# Recognition of a MerR family transcriptional regulator by a minibinder

A phenylalanine, presented on a β-strand with arginines close by, is the landmark of this site on a MerR family transcriptional regulator. Its partner here is a minibinder of 93 residues. All structures and all effects on binding come from computation, and none is measured.

Target sequence: MPELYPNVRVDLQSGYSVGVHIGELAERTGLSLRTIRHYDDVGLLPARMRTQGGFRVYEEDDVERLTLIKRMKPMGYSLEEMAELLRLLLGPSDEGSAPDVAALLQEAERRRDKLARNLAQAEELVALLRAR

Starting binder: NNSGGINPITTMKFTFPDGTIITIQANVFLSDKDKKKVSKAAVVLYKLLMKLLKKDPNMSKDDQQDELDKELKKFVKKHKLKGYYEVEIGREQ

Predicted structure:
């Protein structure tokens, strides 16, 4: 590997950009850059474009999309399940039928209830440790 | 398409002799002093990348990117650079 740095070529560009850059998206949502890149790579949150430097650019609608993903992930949804839910929640109001929505609601309630039971168990453990 | 405001952007692309490209982007315009700091950051990141690949030649792109993200964030805080900074790793054709 070369140890010399005097021949580094530097190309500079300044200007303006529109949209939400991945760094801003990460800050606004509390997610890591690695997580957001992963969702882009798997197609759950594809970037709208790339800058000349190759950096991902998103739109304000993508902030809402990512916020919904954050809610679904702890509930144990797969990537495919999250993609389906996002299509329903953010797409045209006629995307799903009433029976499909009712089934999805039932499953979401089941997963919520499981999380509540898990929290109750964790709280019991914390109480035991504090009593020592 | 524009869903938000118009933001300043500065991109500095550093091409090293071995063909490694380190591109650093900021969401602000950079003063000449801050451009020099970013140039120093690029060298720090390049050296880190070379160290990582020497230790683990099969290190994934995601792991390389994550390590450089962490180091850039540390550099920006230490040197009091304003704005948000991002880095991308590339190769010259």
């Amino acid at each position: 590997m070369p140890e010399l740095y005097p021949n580094v070529r530097v190309d500079l560009q300044s200007g303006y950009s529109v949209g939400v850059h991945i760094g801003e998206l990460a800050e606004r949502t509390g997610l890591s850059l690695r997580t957001i890149r992963h969702y882009d790579d798997v197609g759950l949150l594809p970037a709208r474009m790339r800058t000349q430097g190759g950096f991902r650019v998103y739109e304000e609608d993508d902030v809402e999309r990512l916020t919904l993903i954050k809610r679904m992930k702890p509930m144990g949804y797969s990537l495919e399940e999250m993609a389906e839910l996002l299509r329903l929640l953010l797409g045209p109001s006629d995307e799903g039928s009433a029976p499909d929505v009712a089934a999805l609601l039932q499953e979401a309630e089941r997963r919520r209830d499981k999380l509540a039971r898990n929290l109750a168990q964790a709280e019991e453990l914390v109480a035991l440790l504090r009593a020592r | 398409n524009n869903s938000g405001g118009i933001n300043p952007i500065t991109t500095m692309k550093f091409t090293f002799p071995d063909g490694t490209i380190i591109t650093i982007q900021a969401n602000v315009f950079l003063s000449d002093k801050d451009k020099k700091k970013v140039s120093k950051a690029a060298v720090v990141l390049y050296k880190l990348l070379m160290k990582l690949l020497k230790k683990d030649p099969n290190m994934s792109k995601d792991d390389q990117q994550d390590e450089l993200d962490k180091e850039l964030k540390k550099f920006v805080k230490k040197h009091k650079l304003k704005g948000y900074y991002e880095v991308e790793i590339g190769r010259e054709q």

That phenylalanine, target Phe55, meets the binder's second and third strands. The binder's first strand pairs backbone to backbone with target residues Arg9 through Ser17, while acids on its second helix face target Arg34 and Arg37. Each candidate carries replacements in the binder and is compared with the working design, the best so far.

## Ile9Thr, Phe29Leu and Tyr84Thr

Together, Ile9Thr, Phe29Leu and Tyr84Thr are predicted to be tolerated, and the starting binder remains the working design. On the first strand, Thr9 keeps the backbone hydrogen bond to target Gly15 but gives up isoleucine's packing. In the loops, Leu29 only grazes the target stretch that phenylalanine covers, and position 84 shifts from target Glu27 to Gly23. Losses and gains may offset each other.

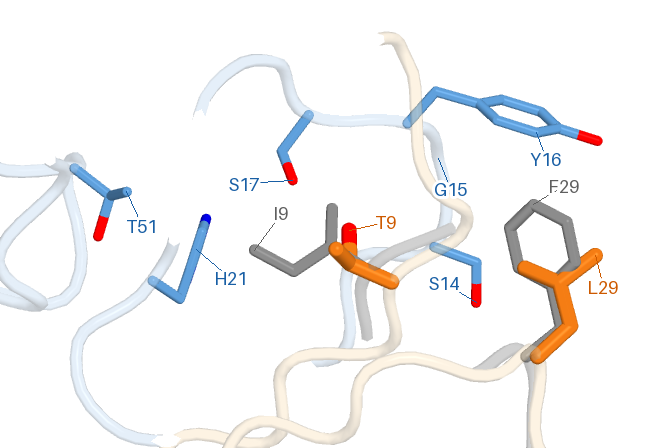
Ile9Thr and Phe29Leu near target Ser14 to Ser17, with old side chains gray, new ones orange and target residues blue. These views use one predicted model apiece and draw its polar contacts as dashes; the text follows the consensus of the predictions, so the two can differ.

## Asn1Arg, Pro8Trp and Asp18Leu

Predicted binding is essentially unchanged with Asn1Arg, Pro8Trp and Asp18Leu, which are not kept. Loop positions 1 and 18 have no lasting target contact in either form. Trp8 lies against target Ser14, Gly15 and Tyr16, but neighbouring binder Ile9 loses packing there, suggesting that one contact merely displaces another.

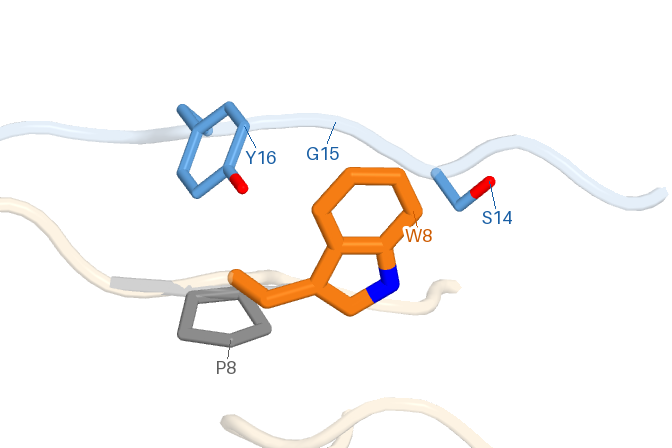
Pro8Trp beside target Ser14, Gly15 and Tyr16.

## Tyr84Val

The single replacement Tyr84Val is predicted to be advantageous and enters the working design. Tyrosine in this loop rests on target Glu27, whereas valine meets both Glu27 and Gly23. Glycine leaves a helix surface open to close approach, which may suit a compact, nonpolar side chain.

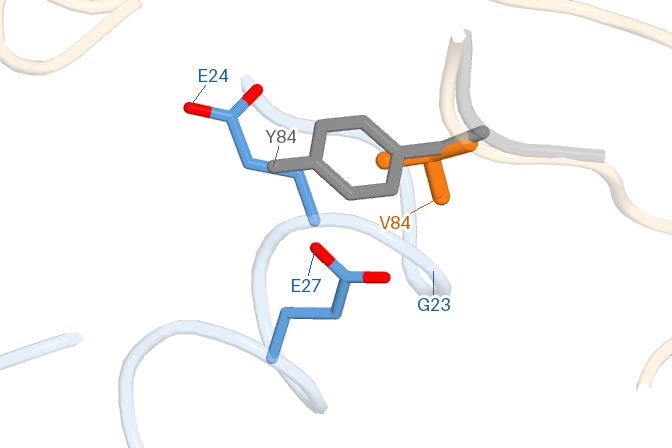
Tyr84Val with target Gly23, Glu24 and Glu27.

## Asn7Ser, Asp69Glu and Glu88Arg

With Asn7Ser, Asp69Glu and Glu88Arg, predicted binding is weaker, and the candidate is set aside. Ser7 preserves the backbone bond to target Ser17, and Glu69 the salt bridge to target Arg37. On the third strand, Arg88 gains a hydrogen bond to the backbone of target Gly54 but brings positive charge near Arg50 and Arg56. Giving up an acid beside these arginines is a plausible cause.

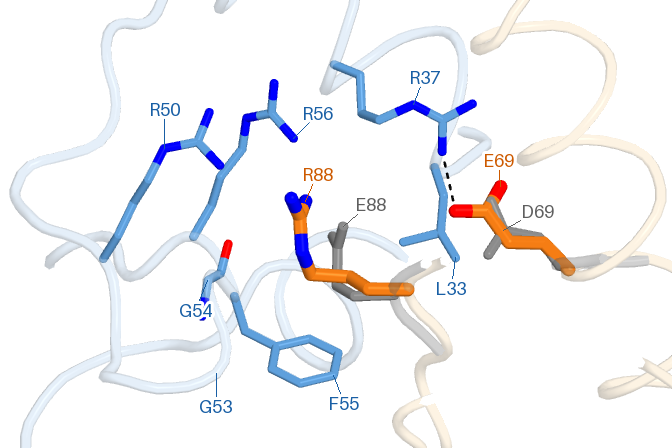
Glu88Arg and Asp69Glu among target Leu33, Arg37, Arg50, Phe55 and Arg56.

## Val84Ile, Glu86Lys and Glu88Asn

Combining Val84Ile, Glu86Lys and Glu88Asn is predicted to be severely damaging, so the working design stands. The original residues span target Ile22, Gly23, Glu27, Gly54 and Phe55. The candidate cannot be placed reliably on the target, leaving no new contacts to interpret, although its shift toward positive charge may be unwelcome on this arginine-bearing face.

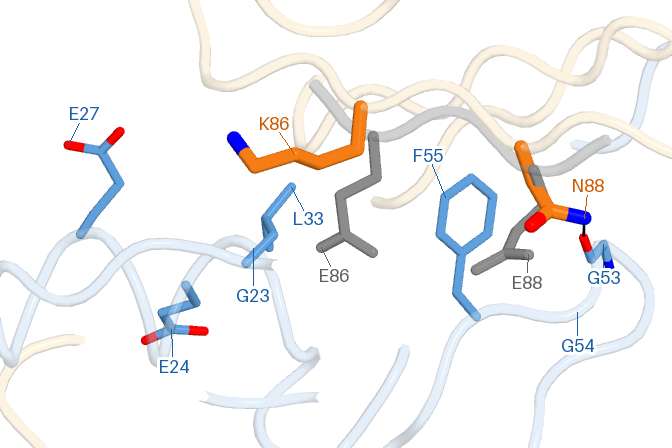
Glu86Lys and Glu88Asn with target Gly23, Glu24, Gly54 and Phe55.

## Lys35Leu

Lys35Leu, on the first helix, is predicted to be tolerated but is not adopted. Leucine touches target Leu12 as lysine does, while binder Met12 loses its contact with that residue. The hydrocarbon portion of lysine may already supply what this spot needs.

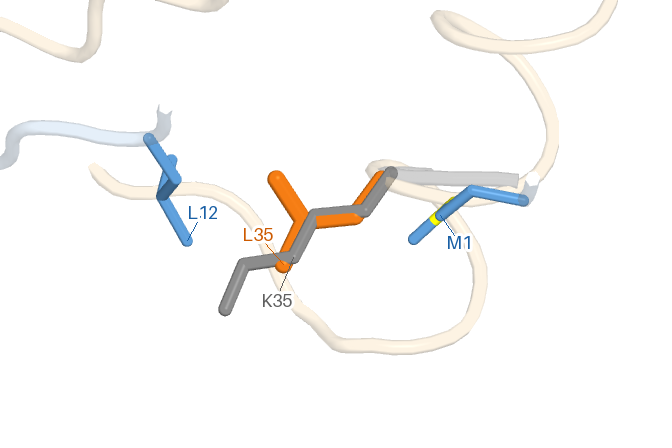
Lys35Leu near target Met1 and Leu12.

## Asn7Ser

On its own, Asn7Ser leaves predicted binding about level, and the working design retains asparagine. The bond to target Ser17 uses the backbone, which either residue provides. Binder Gly5 gains a backbone bond to target Gly19, while binder Ile9 slips off target Tyr16.

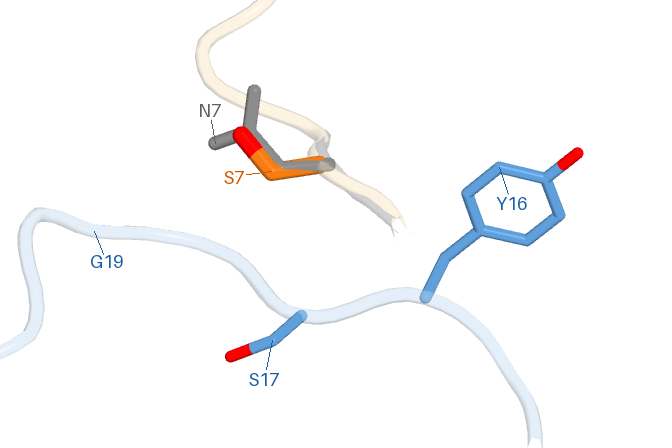
Asn7Ser alongside target Tyr16, Ser17 and Gly19.

## Glu92Asp

Shortening an acid with Glu92Asp is predicted to be tolerated, and the working design stays as it is. Glutamate forms a salt bridge with target Arg9, whereas aspartate holds no persistent contact. This pairing near the binder's end therefore seems to contribute little.

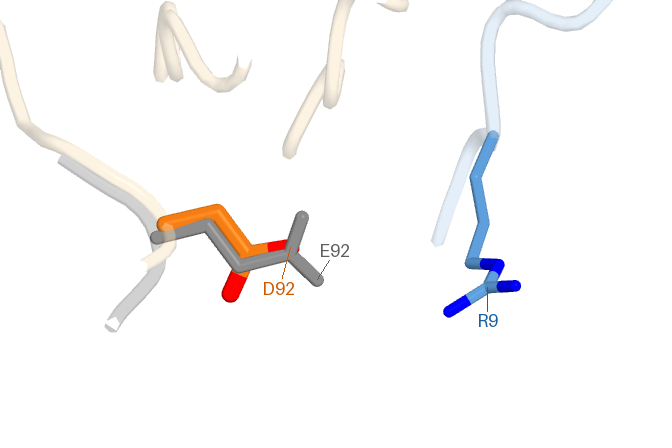
Glu92Asp and target Arg9.

## Gly5Asn, Ile6Phe and Asp69Met

Predicted binding is much weaker with Gly5Asn, Ile6Phe and Asp69Met, and all are dropped. Position 5 stays at the fringe of the interface, while position 6 moves from target Tyr16 to Val18. Met69 still touches target Leu33 but cannot form the salt bridge to Arg37, which pairs instead with binder Asp62 and Asp66. Either rearrangement could be costly, as could losing glycine's flexibility.

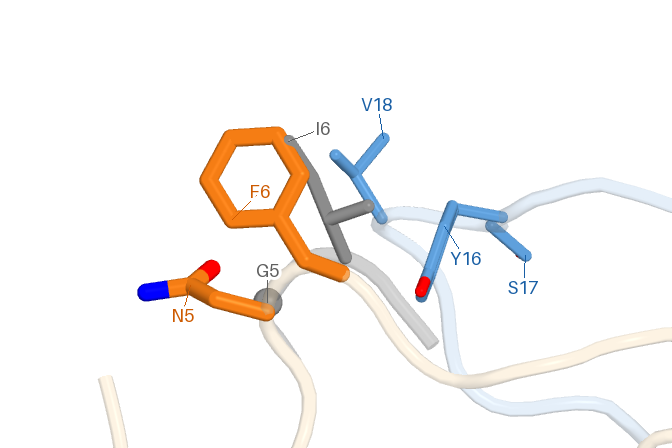
Ile6Phe and Gly5Asn beside target Tyr16, Ser17 and Val18.

## Thr11Pro, Phe14Val and Phe29Leu

The candidate bearing Thr11Pro, Phe14Val and Phe29Leu has far weaker predicted binding and is discarded. Proline lacks an amide hydrogen, and the backbone bond to target Gln13 disappears from the middle of the paired strand. Val14 keeps target Val10 but loses Met1 and Val8, and Leu29 again sits loosely. Since Phe29Leu also occurs in a tolerated candidate, the strand replacements are the likelier causes.

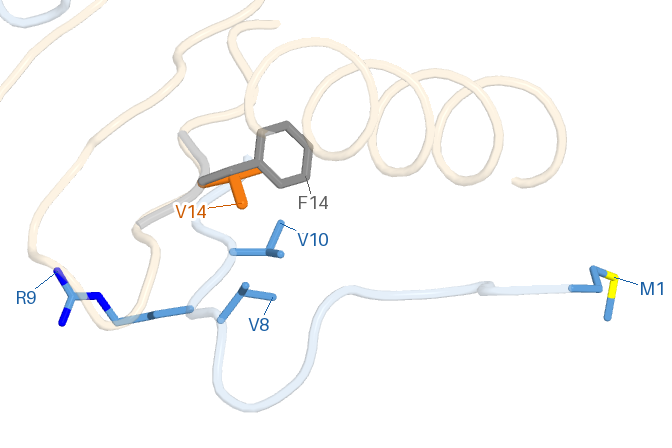
Phe14Val facing target Met1, Val8, Arg9 and Val10.

## Pro8Phe, Thr11Phe and Lys13Arg

Pro8Phe, Thr11Phe and Lys13Arg are jointly predicted to be damaging and are not carried forward. Backbone pairing survives, Phe11 adds packing against target Gln13, and Phe8 covers target Ser14 to Tyr16. Binder Ile9 and Phe29, however, lose contacts on that same stretch. Crowding is possible, but a tolerated candidate carries the larger Trp8, so the contacts offer no clear explanation.

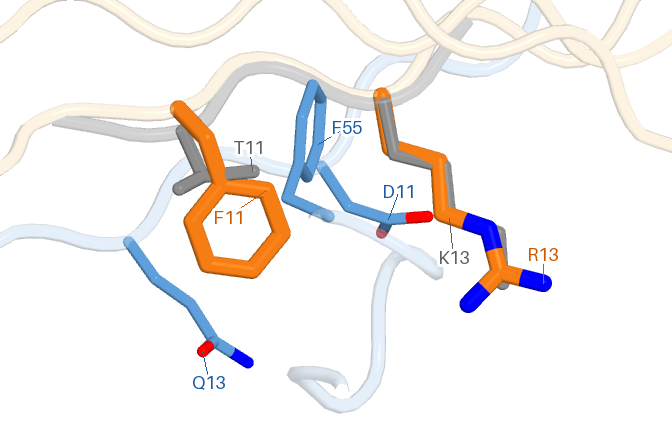
Thr11Phe and Lys13Arg with target Asp11, Gln13 and Phe55.

## Ser3Tyr, Phe16Met and Glu86Ser

Ser3Tyr, Phe16Met and Glu86Ser make predicted binding much weaker, and none is retained. Tyr3 finds no stable partner, and Met16 keeps target Val8 but loses the aromatic contact with Tyr5. Ser86 exchanges glutamate's contacts with target Ile22, Gly23 and Phe55 for a hydrogen bond to His21, which loses its bond to binder Gln25. Thinner packing in these separate patches may account for the decline.

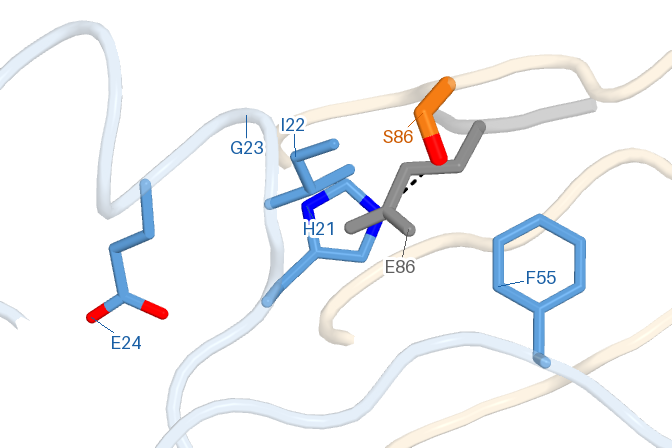
Glu86Ser near target His21, Ile22, Gly23 and Phe55.

## Asn7Ser, Gln25Glu and Glu86Asn

With Asn7Ser, Gln25Glu and Glu86Asn, predicted binding is stronger, and this candidate becomes the working design. On the second strand, Glu25 keeps the hydrogen bond to target His21 and the contact with Phe55, and now also lies against the histidine. Asn86 retains only target Phe55, and binder Thr10 gains a hydrogen bond to target Ser14. Because Asn7Ser alone is neutral, the benefit probably involves position 25, position 86 or both. An acid may be better placed beside histidine than near the target's acidic helix.

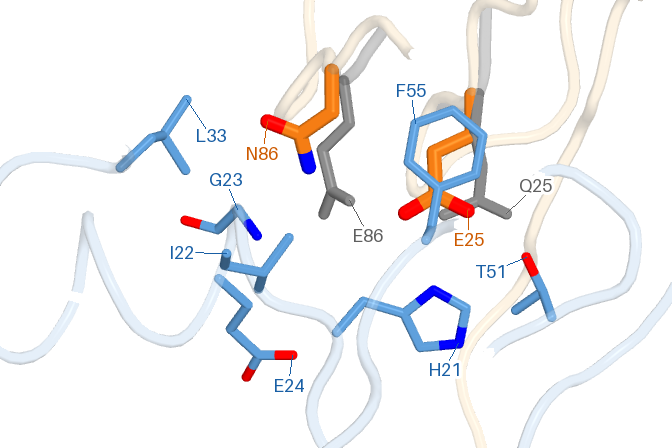
Glu86Asn and Gln25Glu around target His21, Ile22, Gly23 and Phe55.

## Ser7Lys, Asn86Glu and Glu88Gln

The set Ser7Lys, Asn86Glu and Glu88Gln is predicted to be damaging and is left behind. Lys7 adds a salt bridge to target Glu24, and Glu86 recovers target Ile22 and Gly23. Against this, Gln88 loses its charge and its contact with target Gly54, while binder Glu25 no longer packs against target His21. These losses may outweigh the gains.

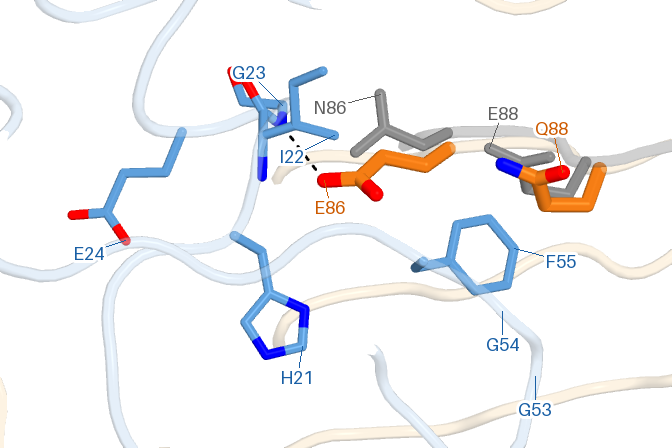
Asn86Glu and Glu88Gln with target Ile22, Gly23, Gly54 and Phe55.

## Ile6Val, Phe14Ile and Glu88Lys

Weaker predicted binding follows from Ile6Val, Phe14Ile and Glu88Lys, so the working design is unchanged. Each keeps its target partners: Tyr16 for Val6, Val8 and Val10 for Ile14, and Gly54 and Phe55 for Lys88. Contacts alone do not explain the result, though it fits a preference for an acid at position 88.

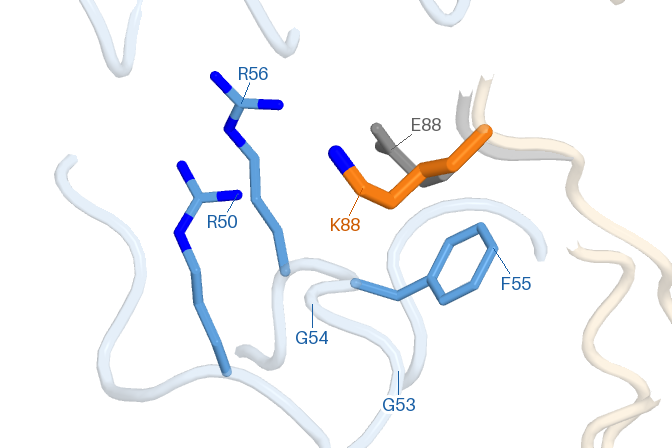
Glu88Lys beside target Arg50, Gly54, Phe55 and Arg56.

## Asp66Glu

Asp66Glu, on the second helix, is predicted to be tolerated and is not taken up. Both acids lie against target Arg34 and form a salt bridge with it, suggesting that the flexible arginine accommodates either length.

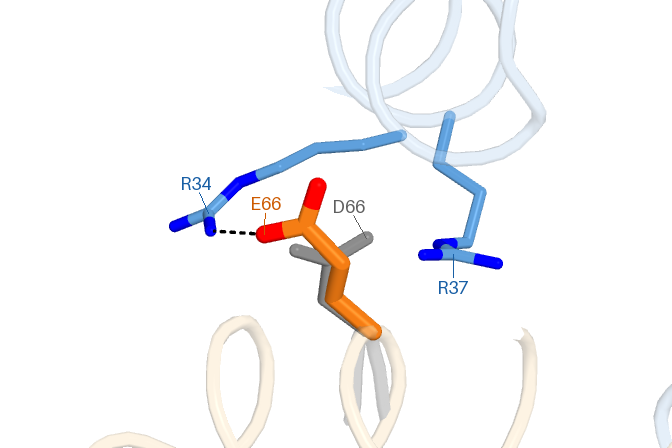
Asp66Glu opposite target Arg34 and Arg37.

## The resulting design

The best design overall carries Asn7Ser, Gln25Glu, Tyr84Val and Glu86Asn. Its predicted binding is much stronger than that of the starting binder, and its interface is modelled with confidence.

Final binder: NNSGGISPITTMKFTFPDGTIITIEANVFLSDKDKKKVSKAAVVLYKLLMKLLKKDPNMSKDDQQDELDKELKKFVKKHKLKGVYNVEIGREQ

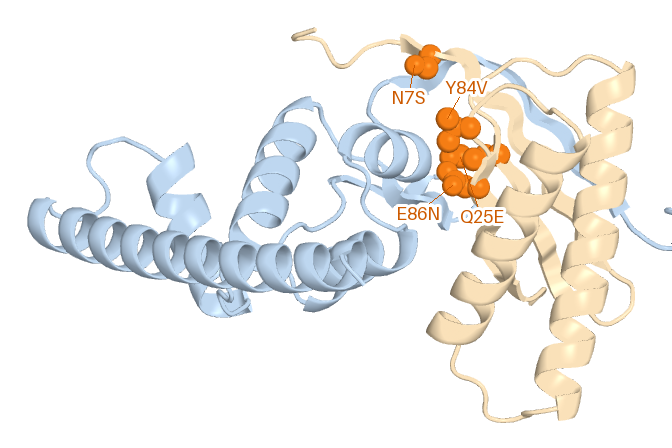
The whole complex, with the target pale blue, the binder pale orange and side chains that differ from the start as orange spheres.

## What the target wants from a binder

The predictions favor an unbroken binder strand whose positions 7, 9, 11, 13 and 15 pair with the target backbone. Hydrophobic side chains accompany it: Ile6 against target Tyr16, Phe14 against target Val8 and Val10, and Phe16 against target Tyr5 and Val8. Candidates with proline at 11 or smaller residues at 14 or 16 fare poorly, though always alongside other replacements, and added aromatic bulk at 8 or 11 shows no benefit.

Around target His21 and Phe55, the favored combination is glutamate at binder position 25 with asparagine at 86; lysine and serine at 86 appear only in candidates with much weaker predicted binding. Compact, nonpolar valine at 84, against target Gly23 and Glu27, provides the only gain traced to a single replacement.

The predictions also favor acids facing the target's arginines: either acid at 66 for Arg34, aspartate at 69 for Arg37, and glutamate at 88 near Arg50 and Arg56. Every candidate that removes binder Glu88 has weaker predicted binding, so neutral or positive residues there are best avoided, although no candidate tests that position alone.